# Tuning a nanobody against a DUF2835 protein

The target is a small DUF2835 domain-containing protein from a Gammaproteobacteria bacterium. The site is largely a surface of strands, where hydrophobic side chains lie beside charged residues and polar loops. The binder is a 122-residue nanobody, numbered sequentially rather than by an antibody scheme.

Target sequence, possibly one domain of the protein: MNSEFHFSLDIDREDYLRYYSGDAKSVQVRANQGLIVEFPASALKSHVTYSGIQGNFVIKFDENNKLLALDKY

Starting nanobody: QVQLQESGGGSVQAGGSLKLSCAASGRTLSTYAIGWFRQAPGQDREFVATILNEEFRLYADSVKGRFTISRDNAKNTGYLQMNSLKPEDTAVYYCAAGRRPTGRRGPDFDYWGQGTQVTVSS

Computed backbone of the complex, before any changes:
């Protein structure tokens, strides 16, 4: 019922601030198996450090297509 | 029962643009994912894009940066803006709707339109 998408990020702080404050306000990432996932930059806010955003992430949705989680692992 | 009707297909030269529409009737789609798939003659149906809600979208890698999926829940309609079209994009494009989150699998969608032809000439 729920779906998950896994992806890696390596976004420096300057790039993230540009997304968050700027024109697009969204992020596109390549997930496994050739899928591109687009979501709001604000969903990554809790993962931002002085170095930006790096790591492996999973995004999960419930059966009504609502965001359940965006977790670093 | 939901009925989906695609429109906006046609012929265009490579590099051109088309915008497809998917109008739904019979039921409000606000809690459904809306997807676009395409099928060229002699090939399997291929995932193009899905909009899960107004903030989350999925795209096939082959259309990244060229296609944009959107929806207007007030009009009960989904859209696929196709820019920088290539001959490889030539196919019948199908709109689909479903309640389960989906990636690239057609069986996850409950309702399908009849399809609209898109032809891109070089």
């Amino acid at each position: 019922m729920n779906s998950e998408f896994h992806f890696s990020l390596d976004i420096d702080r300057e790039d993230y601030l540009r997304y968050y404050s700027g024109d697009a306000k969204s992020v596109q990432v390549r997930a496994n198996q050739g899928l591109i996932v687009e979501f709001p930059a604000s969903a990554l806010k809790s993962h931002v450090t002085y170095s930006g955003i790096q790591g492996n992430f999973v995004i999960k949705f419930d059966e009504n297509n609502k965001l359940l989680a965006l977790d670093k692992y | 029962q939901v009925q989906l009707q695609e429109s906006g297909g046609g012929s265009v030269q490579a590099g051109g643009s088309l915008k497809l529409s998917c109008a739904a009737s019979g039921r409000t789609l606000s809690t459904y994912a809306i997807g676009w798939f395409r099928q060229a003659p002699g090939q399997d149906r291929e995932f193009v894009a899905t909009i899960l809600n107004e903030e989350f979208r999925l795209y096939a890698d082959s259309v990244k940066g060229r296609f944009t999926i959107s929806r207007d829940n007030a009009k009960n309609t989904g859209y696929l803006q196709m820019n920088s079209l290539k001959p490889e994009d030539t196919a019948v494009y199908y709109c689909a709707a479903g309640r389960r989150p989906t990636g690239r699998r057609g069986p996850d969608f409950d309702y399908w339109g009849q399809g609209t032809q898109v032809t891109v000439s070089s």

All structures and binding outcomes here are computational estimates, and none has been measured.

At the start, the nanobody's CDR2 loop lies along a target strand, with Arg57 and Tyr59 making backbone hydrogen bonds to the target's Glu38 and Ile36. Binder residues Leu52, Phe56 and Leu58 cover nearby hydrophobic surface, while CDR3 reaches the target's Met1, Gln33 and Leu35. Each round applies substitutions to the working design, the best nanobody so far.

## Round 1: Phe56 in CDR2, Arg104 in CDR3

Phenylalanine 56 to tyrosine plus arginine 104 to proline, versus the starting design: stronger predicted binding. Tyr56 covers the same target patch as phenylalanine, formed by Phe39, Pro40, Ile59, Phe61 and Leu67. Pro104 gives up arginine's hydrogen bond and packing with the target's Gln33 but stays against Leu35. Proline may steady the loop, though the contacts show no obvious gain. Both substitutions enter the working design.

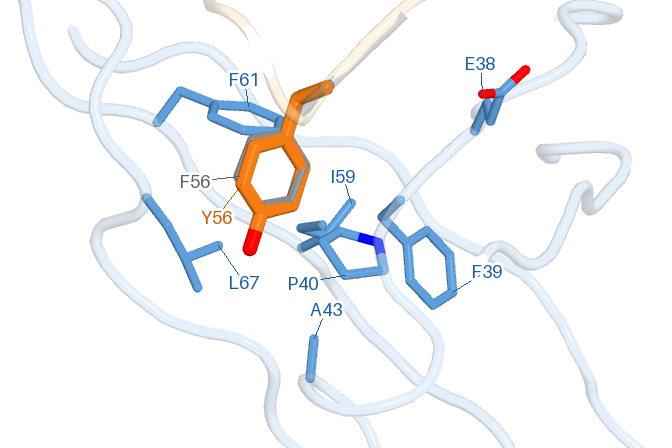
Phenylalanine 56 to tyrosine beside the target's Phe39, Pro40, Ile59, Phe61 and Leu67, with the old side chain gray, the new one orange and target residues blue. Only one of the repeated predictions is pictured each time, with dashes for its possible hydrogen bonds; the text follows the consensus of the predictions, so the two can differ.

## Round 2: Arg57 in CDR2, Arg100 in CDR3

Here we examine arginine 57 to lysine with arginine 100 to leucine. Predicted binding is greatly diminished, and no reliable complex emerges. Arg57 holds the target's Glu38 through backbone pairing, packing and a salt bridge, whereas Arg100 only grazes the target's Met1. Lysine keeps the charge but lacks arginine's broad hydrogen-bonding head, making it the likelier cause. Neither substitution is kept.

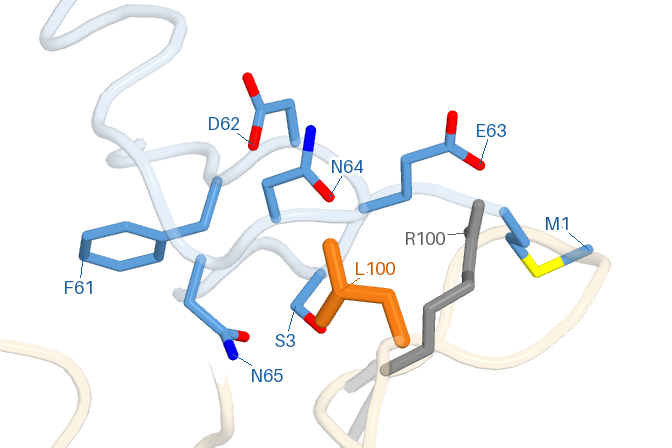
Arginine 100 to leucine, overlaid on the earlier pose near the target's Met1, Ser3 and Glu63.

## Round 3: Arg100 and Gly103 in CDR3

With arginine 100 to serine and glycine 103 to alanine installed, the nanobody is expected to bind about equally well. Ser100 trades a faint contact with the target's Met1 for packing against Glu63 and a hydrogen bond to its backbone. Ala103 loses glycine's slight touch on the target's Phe5. The new hydrogen bond brings no net benefit, and the working design stands.

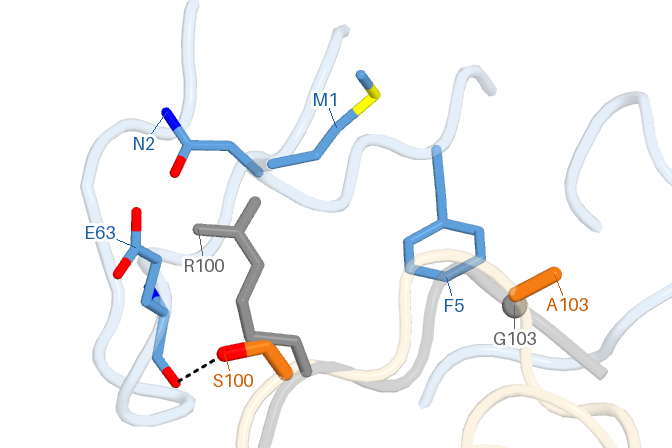
Arginine 100 to serine and glycine 103 to alanine, with the target's Met1, Phe5 and Glu63.

## Round 4: Glu55 in CDR2, Arg100 in CDR3

The variant combining glutamate 55 to glycine with arginine 100 to serine is predicted to lower affinity. Ser100 again bonds to the backbone of the target's Glu63. Glu55 rests against the target's Pro40, while glycine only skims Glu38, Phe39 and Pro40. Since serine was tolerated in round 3, lost packing or a looser CDR2 is the more plausible explanation. The pair is dropped.

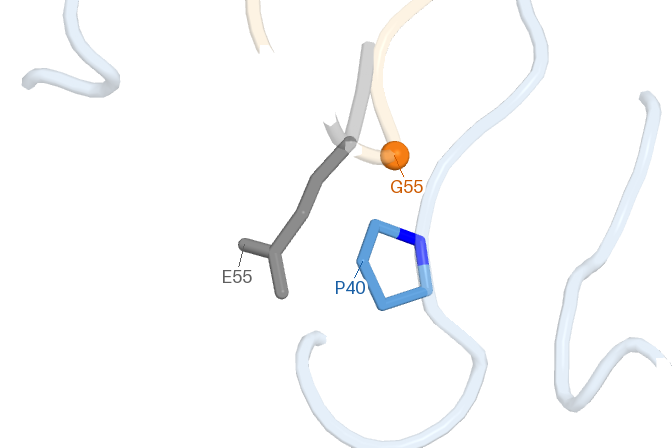
Glutamate 55 to glycine beside the target's Pro40.

## Round 5: Arg100 and Pro104 in CDR3

Arginine 100 to lysine plus proline 104 to tyrosine, versus the working design: stronger in the prediction. Lys100 is marginal, brushing the target's Asn65 where arginine brushed Met1. Tyr104 keeps proline's contact with the target's Leu35 and also reaches Phe5. A broad ring suits these hydrophobic neighbors and may explain the gain, although it is not tested alone. Both substitutions carry forward.

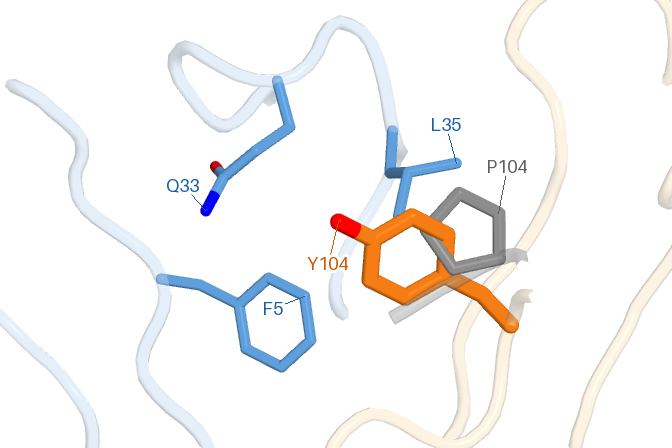
Proline 104 to tyrosine, with the target's Phe5, Gln33 and Leu35.

## Round 6: Tyr56 and Arg57 in CDR2, Pro101 in CDR3

This round examines tyrosine 56 to aspartate, arginine 57 to tryptophan and proline 101 to alanine. Modelled binding falls sharply, leaving no trustworthy pose. Aspartate would put a charge on the hydrophobic patch under Tyr56, and tryptophan cannot form a salt bridge with the target's Glu38. Alanine removes a proline ring that lies against the target's Met1, Asn2 and Ser3. Any of these could matter, and all are discarded.

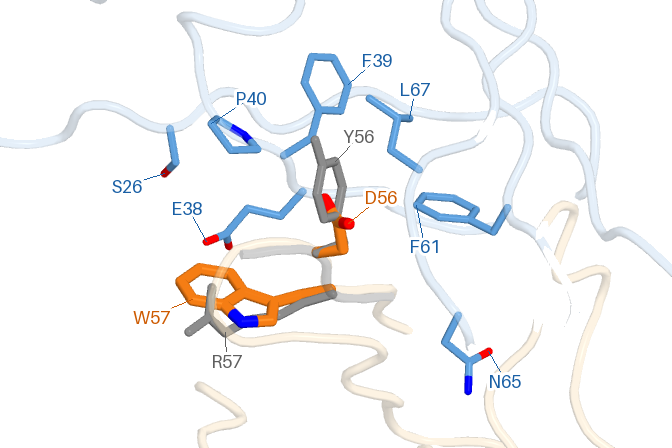
Tyrosine 56 to aspartate and arginine 57 to tryptophan, overlaid on the earlier pose near the target's Glu38, Phe39, Pro40 and Phe61.

## Round 7: Leu58 in CDR2, Pro101 in CDR3

With leucine 58 to tyrosine and proline 101 to threonine in place, the nanobody is predicted to be a far poorer binder. Its position on the target becomes uncertain. Leu58 nestles against the target's Phe5 and Val37, where tyrosine may be too bulky. Pro101 makes a backbone hydrogen bond to the target's Ser3, and replacing it could reshape CDR3. The working design is unchanged.

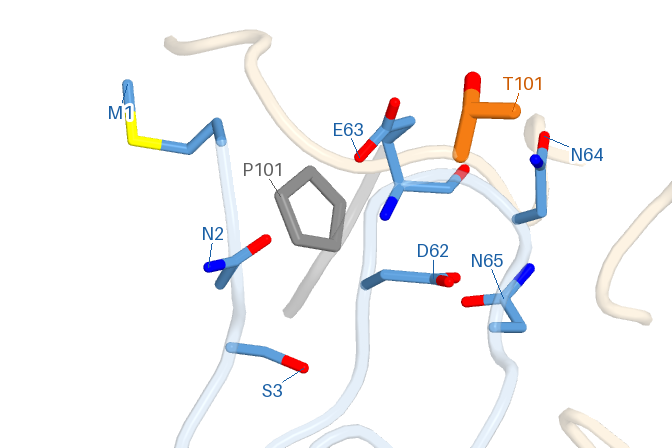
Proline 101 to threonine, overlaid on the earlier pose near the target's Met1, Asn2 and Ser3.

## Round 8: Ala33 in CDR1, Pro107 in CDR3

The variant carrying alanine 33 to threonine and proline 107 to glutamate is computed to roughly preserve affinity. Threonine's hydroxyl turns a glancing contact with the target's Asn65 into a hydrogen bond, while neither residue at 107 makes lasting contact. Binder Pro101 loses its packing and hydrogen bond with the target's Ser3, and binder Thr102 packs there instead. These changes may offset each other, and the pair is not adopted.

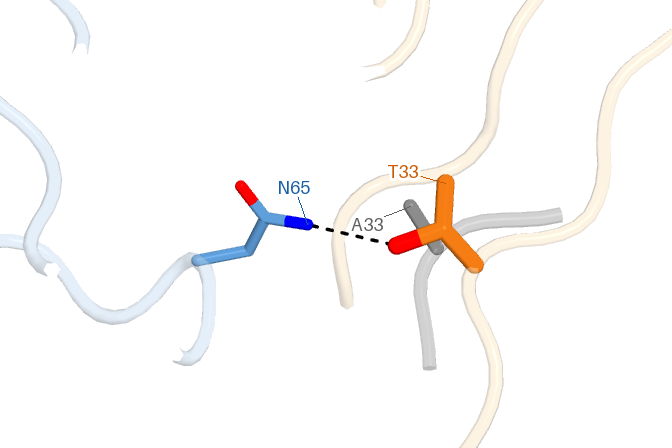
Alanine 33 to threonine beside the target's Asn65.

## Round 9: Tyr56 and Leu58 in CDR2

Tyrosine 56 to tryptophan plus leucine 58 to tryptophan, versus the working design: much weaker predicted binding. On the target, Trp56 gains Val37 but loses Leu67, and Trp58 keeps Phe5 but swaps Val37 for Phe61. Binder Pro101 loses its bond to the target's Ser3 and meets Phe61, while binder Thr31 gains a backbone hydrogen bond to Asn65. The rearrangement suggests that two large rings crowd this surface. Neither is retained.

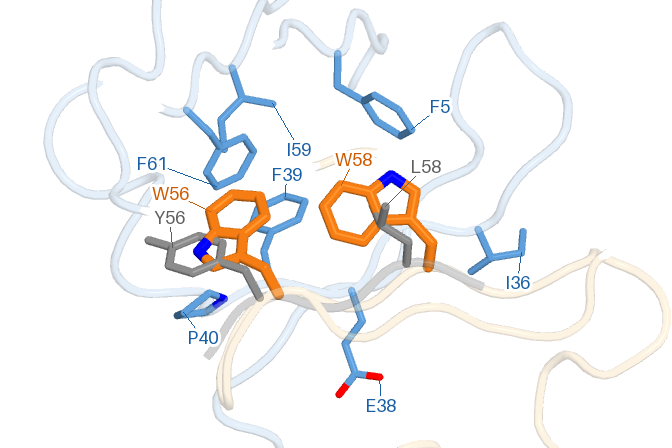
Tyrosine 56 and leucine 58 to tryptophan, with the target's Phe5, Phe39, Pro40, Ile59 and Phe61.

## Round 10: Asn53, Glu55 and Tyr56 in CDR2

Here the substitutions are asparagine 53 to arginine, glutamate 55 to glycine and tyrosine 56 to phenylalanine. Predicted binding is diminished. Arg53 loses asparagine's hydrogen bond to the backbone of the target's Asn65, barely reaching that residue. Gly55 gives up the target's Pro40 and only grazes Glu38. Phe56 retains tyrosine's contacts, so the other two look more responsible. The working design stays.

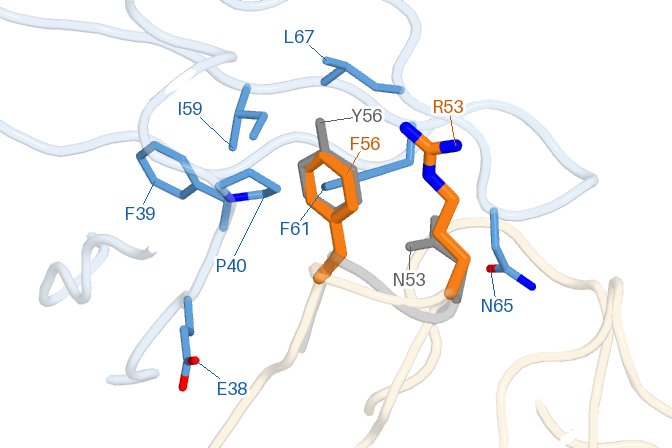
Tyrosine 56 to phenylalanine and asparagine 53 to arginine, with the target's Phe39, Phe61, Asn65 and Leu67.

## Round 11: Leu52 and Asn53 in CDR2

With leucine 52 to alanine and asparagine 53 to leucine installed, the nanobody is expected to bind far less well. No convincing pose is found. Alanine is probably too short to replace Leu52 against the target's Phe61 and Asn65, and leucine's side chain cannot supply the hydrogen bond from Asn53. Both are set aside.

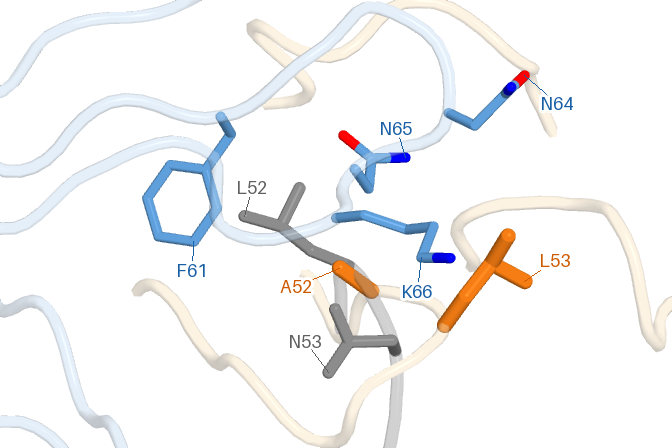
Leucine 52 to alanine and asparagine 53 to leucine, near the target's Phe61 and Asn65.

## Round 12: Arg99 and Pro101 in CDR3

The variant with arginine 99 to tyrosine and proline 101 to valine is predicted to lower affinity greatly. It has no dependable placement. Arg99 only brushes the target's Glu63 and Asn65, though its charge may complement the glutamate. Pro101, beside the target's N-terminus, has now been replaced in three severely weakened variants, which hints at a role in loop shape. The pair is dropped.

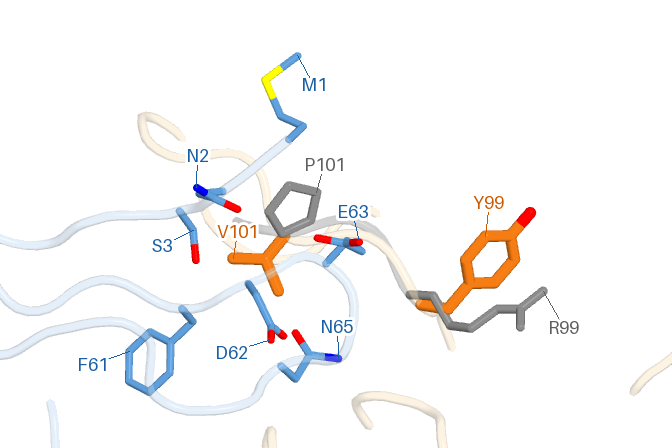
Proline 101 to valine and arginine 99 to tyrosine, overlaid on the earlier pose near the target's Met1, Ser3, Glu63 and Asn65.

## Round 13: Ala33 in CDR1, Thr102 in CDR3

Alanine 33 to glutamine plus threonine 102 to tyrosine, versus the working design: far weaker in the model. The complex cannot be placed with confidence. Both original residues are small and make light contact, Ala33 with the target's Asn65 and Thr102 with its Ser3 and Phe5. Light contact need not mean spare room, and either larger replacement may clash. Neither goes forward.

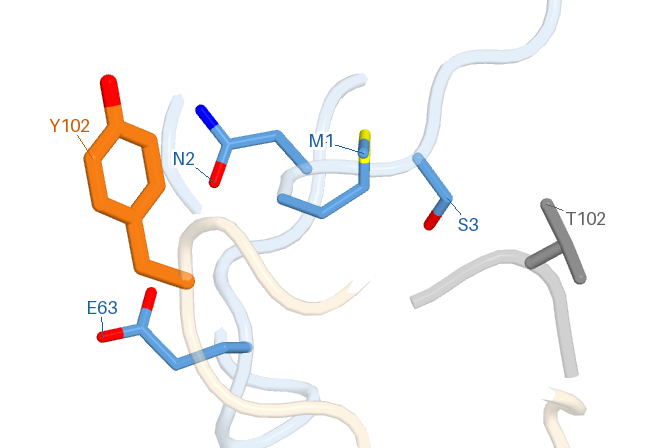
Threonine 102 to tyrosine, overlaid on the earlier pose near the target's Met1, Asn2, Ser3 and Glu63.

## Round 14: Tyr32 in CDR1, Leu52 in CDR2, Tyr104 in CDR3

Here we examine tyrosine 32 to leucine, leucine 52 to phenylalanine and tyrosine 104 to lysine. Computed binding is greatly reduced. Leu32 loses a faint contact with the target's Asn65, while Phe52 still meets Phe61 and Asn65. Lys104 abandons the target's Phe5 and Leu35, the clearest loss, and new packing between binder Lys100 and target Glu63 evidently does not compensate. All three are discarded.

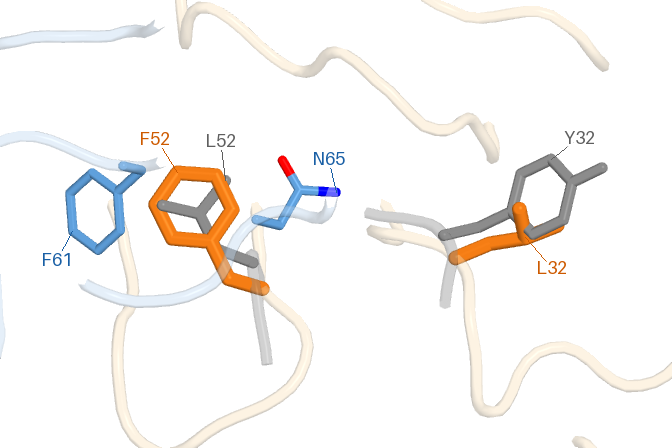
Leucine 52 to phenylalanine and tyrosine 32 to leucine, beside the target's Phe61 and Asn65.

## Round 15: Leu52 in CDR2, Gly98 in CDR3

With leucine 52 to histidine and glycine 98 to arginine installed, the nanobody is predicted to be a much inferior binder. It also docks differently. His52 leaves the target's Phe61 and Asn65 to hydrogen-bond with Asp15. Arg98, replacing a glycine that skimmed Asn65, forms salt bridges with the target's Asp12, Glu14 and Asp15. These attractive contacts apparently cannot replace the original interface, and the working design stands.

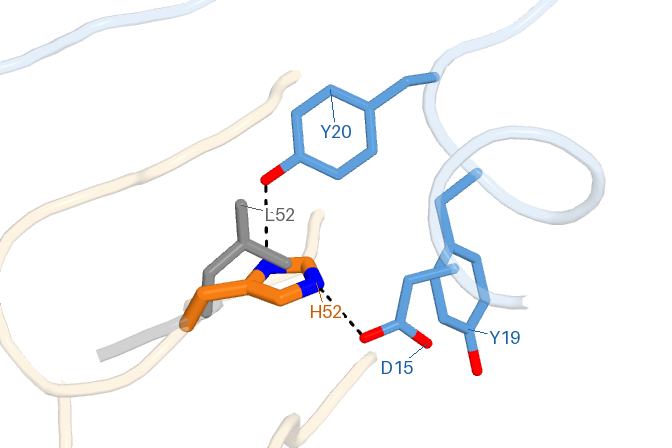
Leucine 52 to histidine, with the old binder laid onto the new pose near the target's Asp15, Tyr19 and Tyr20.

## Round 16: Tyr56 in CDR2, Gly98 in CDR3

The variant pairing tyrosine 56 to valine with glycine 98 to threonine is predicted to leave affinity about the same. Val56 retains only the target's Phe61 from the patch that tyrosine covers, and Thr98 loses glycine's slight contact with Asn65. The contacts do not explain this tolerance, but a ring at 56 appears dispensable here. The pair is not adopted.

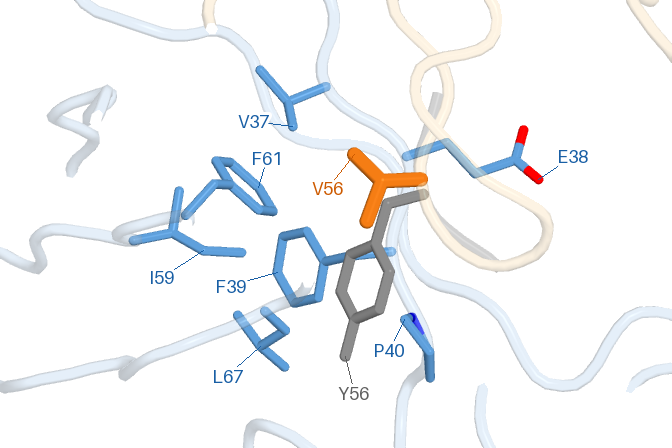
Tyrosine 56 to valine, with the target's Phe39, Pro40, Ile59, Phe61 and Leu67.

## Round 17: Ala33 in CDR1, Gly103 and Gly106 in CDR3

Alanine 33 to threonine, glycine 103 to proline and glycine 106 to valine, versus the working design: stronger predicted binding. Thr33 again hydrogen-bonds to the target's Asn65. Neither glycine had steady contact; Pro103 now brushes Asn65, and Val106 still has none. Binder Thr102 gains packing on the target's Phe5 and Phe61, as does binder Tyr59 on Glu38, while binder Pro101 lets go of Ser3.

Because Thr33 brought no net gain in round 8, replacing the flexible glycines may help by settling CDR3 into a better fit. All three substitutions are kept.

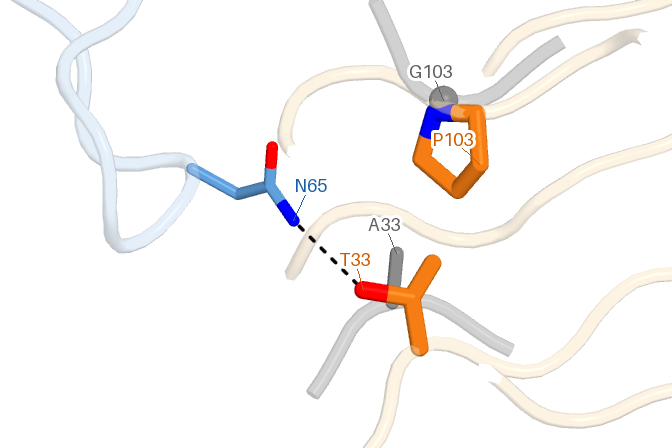
Alanine 33 to threonine and glycine 103 to proline, beside the target's Asn65.

## The resulting design

The round 17 nanobody is the best overall, with a confidently modelled interface and far stronger predicted binding than the start. Its new residues are Thr33, Tyr56, Lys100, Pro103, Tyr104 and Val106.

Final sequence: QVQLQESGGGSVQAGGSLKLSCAASGRTLSTYTIGWFRQAPGQDREFVATILNEEYRLYADSVKGRFTISRDNAKNTGYLQMNSLKPEDTAVYYCAAGRKPTPYRVPDFDYWGQGTQVTVSS

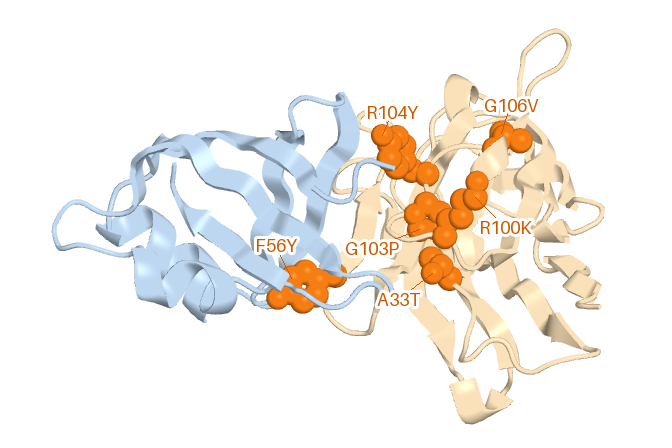
The whole final complex, with the target pale blue, the binder pale orange and side chains that differ from the start as orange spheres.

## What this target wants

Every round changes several residues, so preferences at single positions remain inferences. The predictions favor a largely preserved CDR2, with Arg57 and Tyr59 pairing with the target's strand and Arg57 bridging to Glu38. They favor leucines at binder positions 52 and 58, against the target's Phe61 and its Phe5 and Val37 respectively. Binder Asn53 supplies a hydrogen bond to the target's Asn65, and binder Glu55 rests on Pro40. Position 56 suits an uncharged side chain with hydrophobic surface: tyrosine, phenylalanine or even valine.

Around that core, the framework's Phe47 meets the target's Leu35, and its Asp61 forms a salt bridge with Arg30. CDR3 fares best with Pro101 against the target's Glu63, a compact Thr102 against Phe5 and Phe61, Tyr104 on Leu35, and proline and valine at 103 and 106. Binder position 33 accommodates a small side chain, with threonine able to bond to the target's Asn65.

The predictions disfavor variants that replace Leu52, Asn53, Arg57 or Pro101, put large rings at 58 or 102, or strip position 55 to glycine. They also caution against aspartate at 56, lysine at 104 and long side chains at 33 or 98. Extra polar contacts are not enough to improve predicted binding, especially when they cost the hydrophobic fit.